The target is prefoldin subunit 2 from Phaffomycetaceae.

Target sequence: MSQQYTEVLQVKYNQYQSTINEINAKITQLKTDEEEHKIVLETLNKTPNERKCFRMVGGALIEKNVGETIPVLDVKLSNITKTVQSLTQELKKVIEEFENWKKEKHIKIIKQ

Starting binder sequence: GPRIRVEEEKDENGRIFYRVIVEDEKTGRELAEYLVYGGVIIFDRESDLHIDPKKVKSIPLKPPKSNSKLARRAVQLVKDFFEIKFGVKVEIQN

Computed backbone of the complex, before any changes:
């Protein structure tokens, strides 16, 4: 087996692993954001709609009330949830492709 | 002048939030209170907090005991909030 052939297999192996790690990291970040939005919404739903709320968005301070803030955060939460679902499906697809590629190339994994 | 104290708390479900207490530095009397959840500052009690930026050069902020990433983010948010809303400088204490 030539050194160049082995290097090509190693590069592709590392590319799969990097992609999987990146997707997992993004899912983890989004799940944290998801939980934070849930916590805020639970608190806002217990708070009178007229109570003032402040958010920092892109370095700007946005002053609204609870009633105005809830629907904005509901939409953001829904979008985060949908993105997590989409990335979870993509992760499963990439893992399946990686496993198939390993079988096709008869790759042996050496773990320490 | 006023001073700010930030405290880490847990709600009835064990979730972390931050209580922001504004006190009169001389008397210790509470002037205002805010709650911080994930980038939102919720006005916890009805108060009409007034800070005259001509008379108040800077406001000391005592951070929570926790040094977590969440705690540091909450402290920075509180600092930015007071500086933007009231036009004052906020100095985070060690």
């Amino acid at each position: 087996m030539s050194q160049q052939y082995t290097e090509v297999l190693q590069v592709k192996y590392n590319q799969y692993q990097s992609t999987i790690n990146e997707i997992n990291a993004k899912i983890t970040q989004l799940k944290t954001d998801e939980e934070e939005h849930k916590i805020v919404l639970e608190t806002l739903n217990k708070t009178p709609n007229e109570r003032k709320c402040f958010r920092m968005v892109g370095g700007a301070l946005i002053e609204k009330n609870v009633g105005e803030t809830i629907p904005v955060l509901d939409v953001k939460l829904s979008n985060i949830t949908k993105t997590v679902q989409s990335l979870t499906q993509e992760l499963k697809k990439v893992i399946e492709e990686f496993e198939n590629w390993k079988k096709e190339k008869h790759i042996k994994i050496i773990k320490q | 002048g006023p001073r700010i104290r930030v405290e880490e708390e847990k709600d009835e479900n064990g979730r972390i939030f931050y209580r922001v207490i504004v006190e009169d530095e001389k008397t210790g009397r509470e002037l205002a209170e805010y709650l911080v959840y994930g980038g939102v500052i919720i006005f916890d009690r009805e108060s009409d907090l007034h800070i005259d930026p001509k008379k108040v050069k800077s406001i000391p902020l005592k951070p929570p005991k926790s040094n977590s990433k969440l705690a540091r983010r909450a402290v920075q948010l509180v600092k930015d909030f007071f500086e933007i809303k009231f036009g004052v400088k906020v100095e985070i204490q060690n």

All structures and effects on binding here are computed rather than measured, and may be mistaken.

Trial 1 changes R to H at position 15, in the binder's second strand. The variant scores above the starting design. R15 forms salt bridges with the target's E35 and E42 and rests against its I39; histidine gives up both bridges but keeps I39. Elsewhere, binder I41 gains contact with target F54, while binder Y37 loses target V40 and binder I42 loses target T43. A compact ring may suit this patch of helix better than a long, flexible arginine, since exposed salt bridges often add little. The H15 variant becomes the current lead.

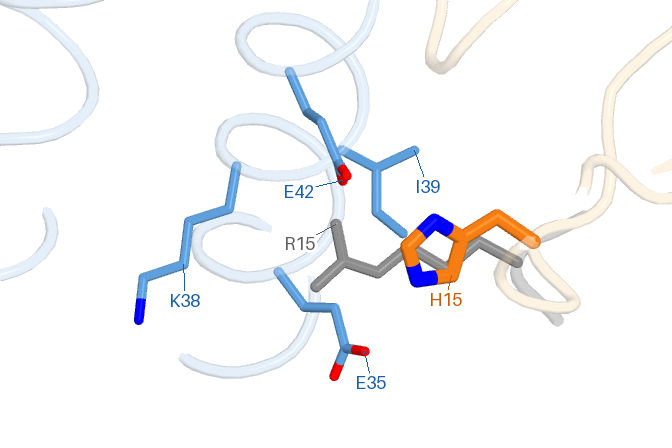
R to H at position 15 beside target E35, K38, I39 and E42, with the old side chain in gray, the new one in orange and target residues in blue. Only one of the repeated predictions is pictured each time, with dashes for its possible hydrogen bonds; the description keeps to bonds found in a majority of the models.

Trial 2 changes L to I at position 77, in the binder's helix, and scores about level with the current lead. Leucine sits against target M56, whereas isoleucine, which branches closer to the backbone, only grazes it. A hydrogen bond from the backbone of binder F43 to target R51 also disappears. Neither loss appears costly here, and L77 stays.

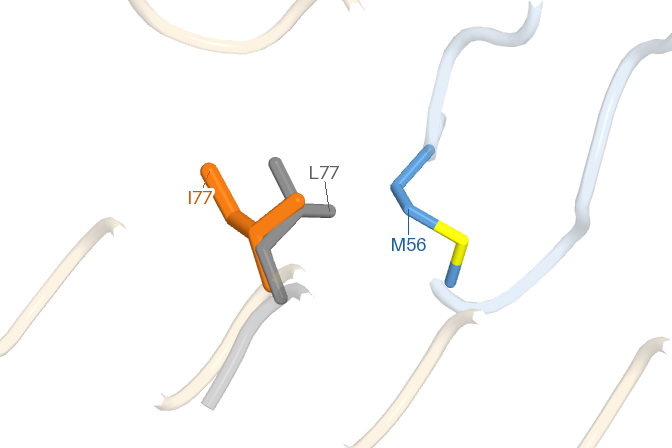
L to I at position 77, next to target M56.

In trial 3, V to F at position 40, in the binder's fourth strand, leaves predicted binding essentially unchanged. Valine contacts the target's V40 and R55; the larger phenylalanine keeps the former and trades R55 for target L73. Binder H15 gains a hydrogen bond to target E42, and binder I41 loses its packing against target F54. The site seems to accept either nonpolar side chain. The lead keeps valine.

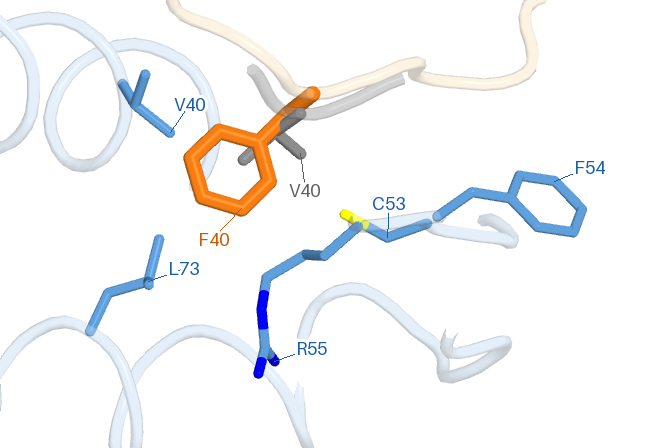
V to F at binder position 40, among target V40, F54, R55 and L73.

Trial 4 makes two mutations in the binder's helix, F to W at position 81 and K to V at position 85. The result is a far poorer predicted binder than the current lead. In the lead, F81 lies against target F54 and L61, while K85 touches F54 and pairs with target E63. The variant cannot be placed reliably on the target, so its contacts are unknown. Tryptophan may be too bulky, and valine cannot form the salt bridge, but their effects are not separated. Both are dropped.

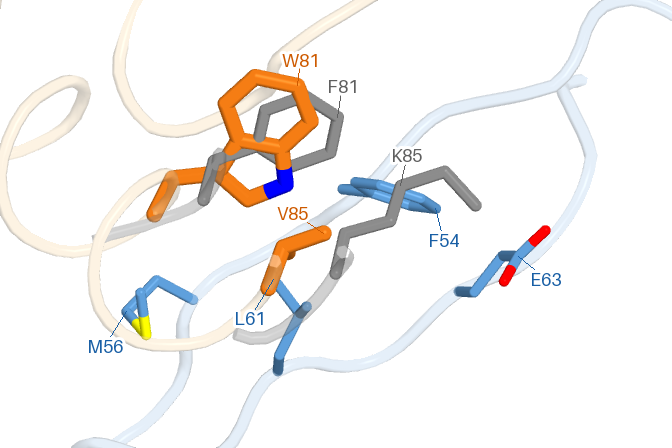
F to W at position 81 and K to V at position 85, with target F54, M56, L61 and E63.

Trial 5, K to I at position 62 in the binder's fifth strand, scores much the same as the current lead. Neither side chain makes a lasting contact with the target, which probably explains why the lost charge matters so little. K62 is retained.

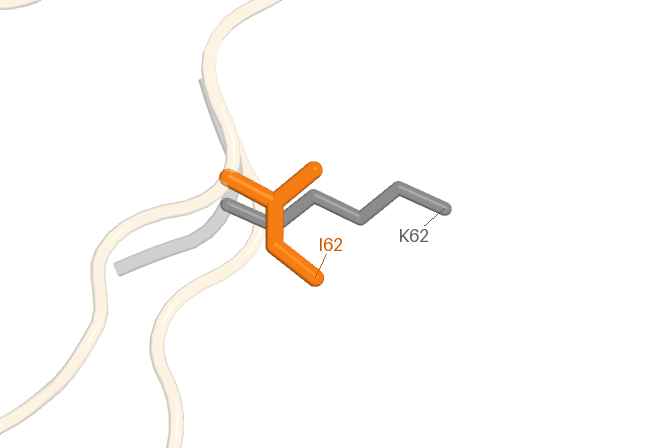
K to I at position 62, with no target residue near enough to draw.

Trial 6 combines H to R at position 15, Y to R at position 34, R to P at position 73 and K to R at position 85. It scores far below the current lead and is discarded. No dependable complex emerges. In the lead, H15 meets target I39, Y34 in the third strand brushes target F54, and R73 and K85 form salt bridges with target E36 and E63, respectively. Proline is a plausible culprit, because it removes a charge and can distort the binder's helix, but the other mutations may contribute.

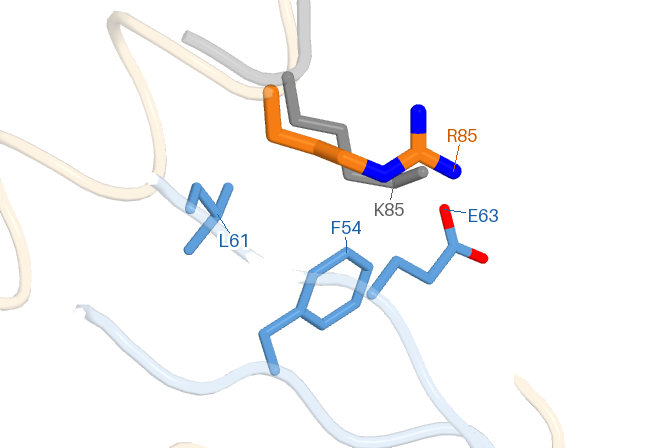
K to R at position 85, near target F54, L61 and E63.

Trial 7 changes H to R at position 15, V to E at position 40, Q to E at position 76 and E to K at position 91. This is a much poorer predicted binder, and the current lead stands. Binder Q76, in the helix, and E91, in the sixth strand, have no consistent target partners in the lead. Suspicion falls more on reversing trial 1 and on bringing a charge against the nonpolar target V40, although the variant's placement is too uncertain to check either idea.

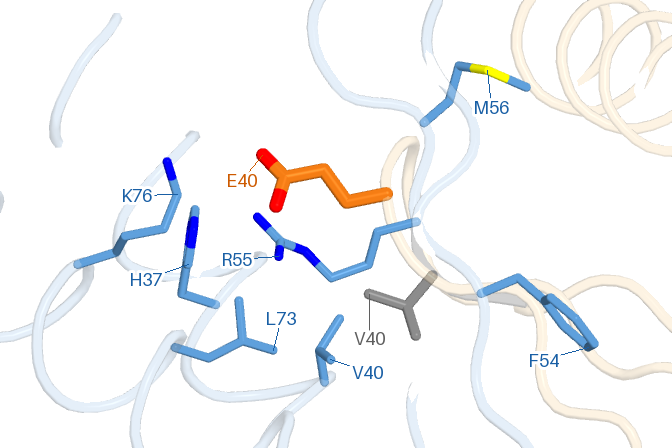
V to E at binder position 40, laid onto the earlier design's pose, with target H37, V40, F54, R55 and L73.

In trial 8, I to M at position 42, in the binder's fourth strand, scores below the current lead. Both side chains contact target L44, but the neighboring binder residue, F43, loses its backbone hydrogen bond to target R51 and its packing against target K52. Isoleucine favors strand geometry and may hold this segment in place better than flexible methionine. I42 stays.

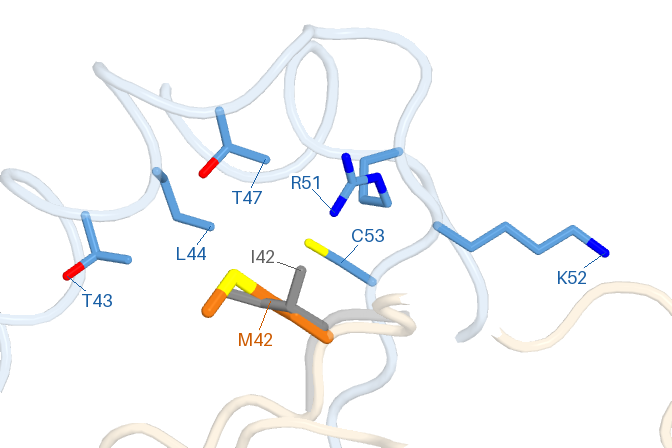
I to M at position 42, with target T43, L44, R51 and K52.

Trial 9 pairs F to H at position 43, in the fourth strand, with F to Y at position 81, in the helix. Together they give a better predicted binder than the current lead. H43 preserves the backbone hydrogen bonds to target R51 and K52, and extends its packing from K52 alone to target R51 and F54 as well. Y81 meets target F54 and L61, as phenylalanine does. Binder H15 gains a hydrogen bond to target E42, while binder K85 loses contact with F54. Histidine's broader fit may help, but neither mutation is tested alone. Both enter the current lead.

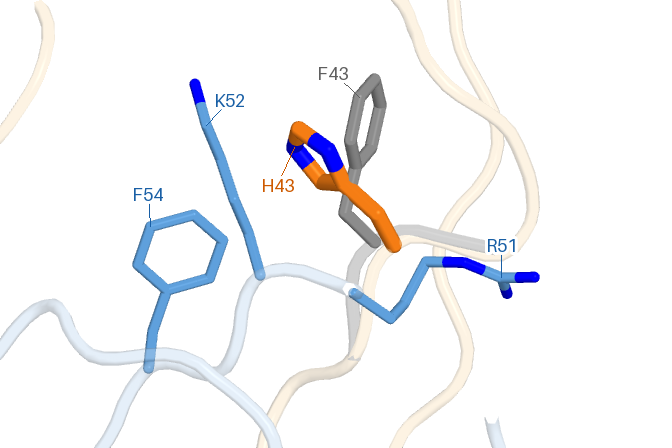
F to H at position 43, beside target R51, K52 and F54.

Trial 10 changes N to K at position 13, in a binder loop, and H to R at position 15. The pair scores below the current lead and is not kept. Each position exchanges a hydrogen bond to target E42 for a salt bridge, and position 15 still touches target I39. These contacts do not explain the decline, though trial 1 points toward the arginine.

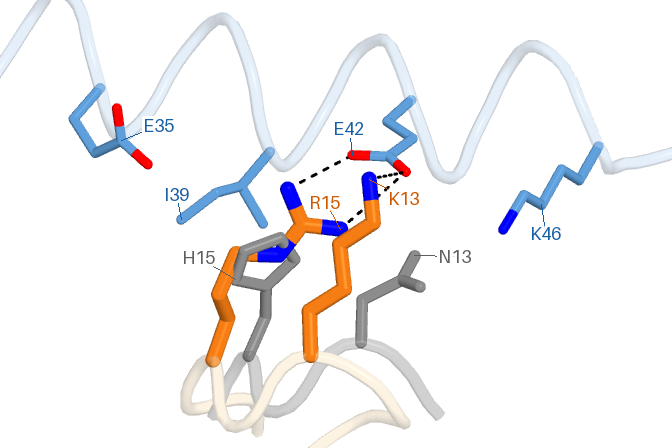
H to R at position 15 and N to K at position 13, with target E35, I39, E42 and K46.

Trial 11 introduces Y to L at position 34, I to E at position 41, H to M at position 43 and I to F at position 84. It scores far below the current lead, which is retained. The variant has no trustworthy placement. In the lead, Y34 skims target F54, H43 lies against it, and I41 both touches it and pairs with its backbone. On the binder's helix, I84 covers target M56 and L61. A charge beside F54 or extra bulk at position 84 could disturb this largely nonpolar surface, but the cause is unresolved.

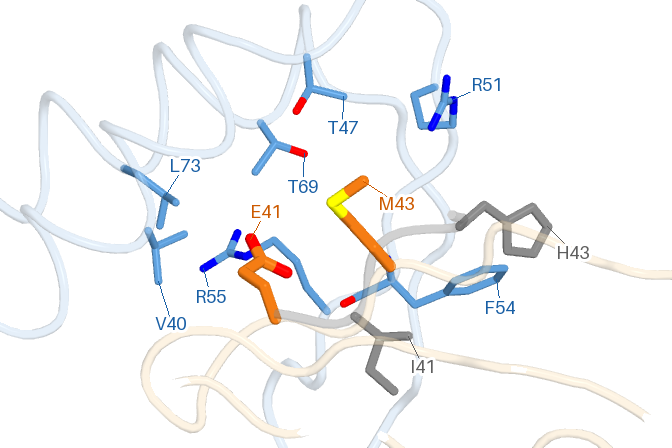
H to M at position 43 and I to E at position 41, with target V40, R51, F54 and R55.

Trial 12 changes G to V at position 38, in the loop before the binder's fourth strand. This single mutation makes a far poorer predicted binder than the current lead. Glycine only lightly touches target E36 and V40, yet with valine no reliable complex is found. The loop may lack room for a branched side chain, or need a backbone shape that valine resists. G38 stays.

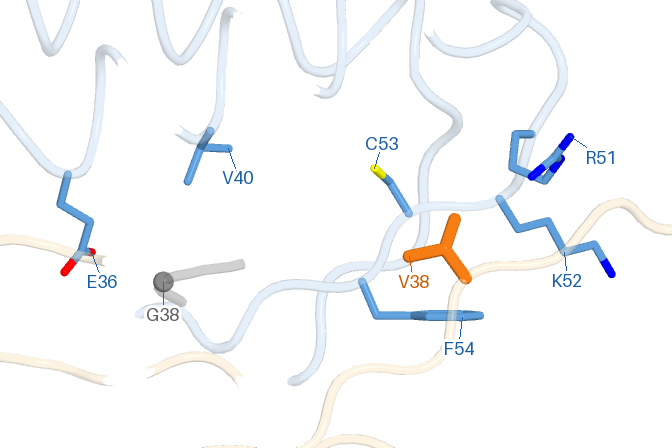
G to V at position 38, laid onto the earlier design's pose, with target E36, V40 and F54.

Trial 13 combines D to V at position 11, H to R at position 15, Y to A at position 37 and R to D at position 73. The variant scores far below the current lead and is set aside. In the lead, D11 in the first strand grazes target T43, Y37 in the third lies across target I39 and T43, and R73 pairs with target E36. Alanine would remove packing and aspartate could repel E36, but with no credible placement these remain guesses.

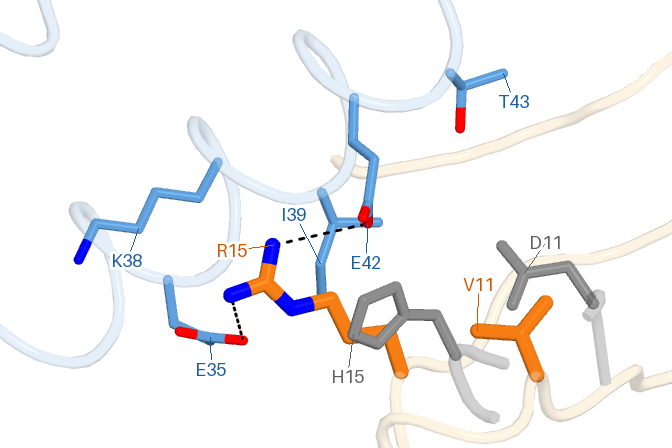
H to R at position 15 and D to V at position 11, near target E35, I39, E42 and T43.

Trial 14 changes G to S at position 38, D to L at position 44, R to K at position 73 and I to E at position 84. It yields a poorer predicted binder, so the current lead is unchanged. Binder S38 gains a hydrogen bond to target E36, and K73 preserves the salt bridge to it. Position 44, in the fourth strand, remains in only marginal contact with target R51. Glutamate at position 84 keeps target L61 but loses target M56. A charge on that nonpolar patch is a likely cost, though it is not isolated.

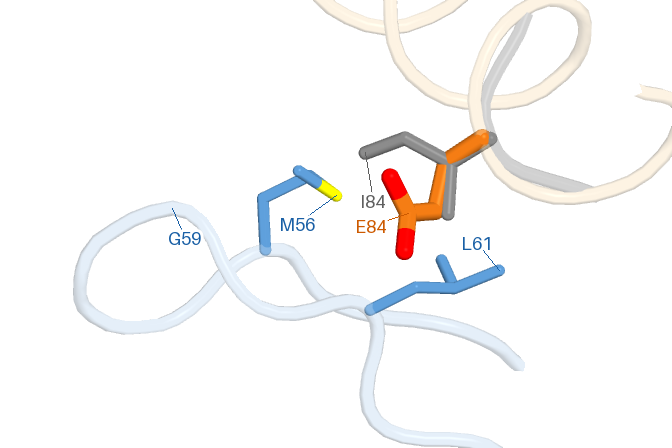
I to E at position 84, beside target M56, G59 and L61.

Trial 15 makes the mutations N to T at position 13, I to L at position 42, R to W at position 73 and I to A at position 84. It scores far below the current lead, and none is carried forward. In the lead, these positions engage target E42, L44, E36 and the M56 and L61 patch, respectively. The new contacts cannot be assigned with confidence. Tryptophan cannot replace arginine's salt bridge and alanine offers less surface than isoleucine, so several losses may add up.

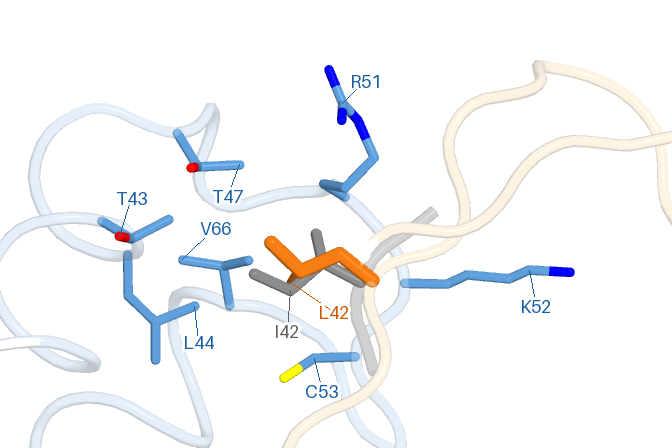
I to L at position 42, among target T43, L44, T47, R51 and C53.

Trial 16 changes N to K at position 13, Y to I at position 37, H to A at position 43 and Y to F at position 81. This variant scores above the current lead and replaces it. Binder K13 turns a hydrogen bond with target E42 into a salt bridge, while H15 loses its own bond to E42. I37 keeps target I39 and trades target T43 for V40. A43 gives up histidine's packing and the bond to target R51 but retains backbone pairing with target K52. Nearby, binder D44 and E46 gain salt bridges with R51 and K52, respectively. Binder F81 still covers target F54 and L61, and K85 regains F54. Alanine may make room for the new charge pairs, but the credit belongs to the combination.

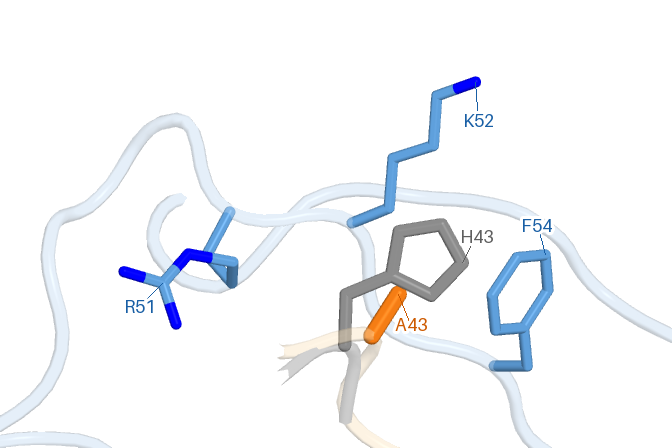
H to A at position 43, with target R51, K52 and F54.

The trial 16 design is the best of the series and a far better predicted binder than the start, with a confidently modelled interface. It differs from the start by K13, H15, I37 and A43.

Final binder sequence: GPRIRVEEEKDEKGHIFYRVIVEDEKTGRELAEYLVIGGVIIADRESDLHIDPKKVKSIPLKPPKSNSKLARRAVQLVKDFFEIKFGVKVEIQN

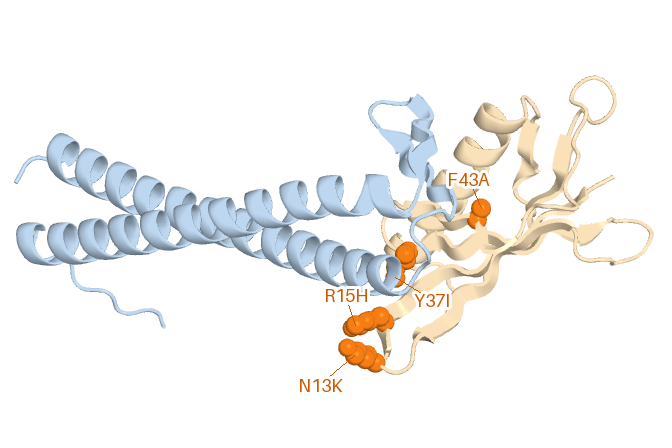
The whole final complex, with the target in pale blue, the binder in pale orange and side chains that differ from the start as orange spheres.

Against this target, the predictions favor a binder strand whose backbone, at positions 41 and 43, pairs with target F54 and K52. Nonpolar side chains support it: valine or phenylalanine at binder position 40, isoleucine at 41, and isoleucine rather than methionine at 42. Position 43 can be small. From the binder's helix, L77, F81 and I84 cover the nonpolar patch of target F54, M56 and L61, while binder H15 and I37 meet the target helix around I39. Complementary charges surround this core in the best design, with binder E12, K13, D44, E46, R73 and K85 facing target K46, E42, R51, K52, E36 and E63, respectively.

The clearest things to avoid are valine in place of glycine at binder position 38 and, less severely, methionine at 42 and arginine at 15, despite its salt bridges. More tentatively, since the evidence comes from combined mutations, the predictions favor keeping charges out of positions 40, 41 and 84 and preserving positive side chains at 73 and 85.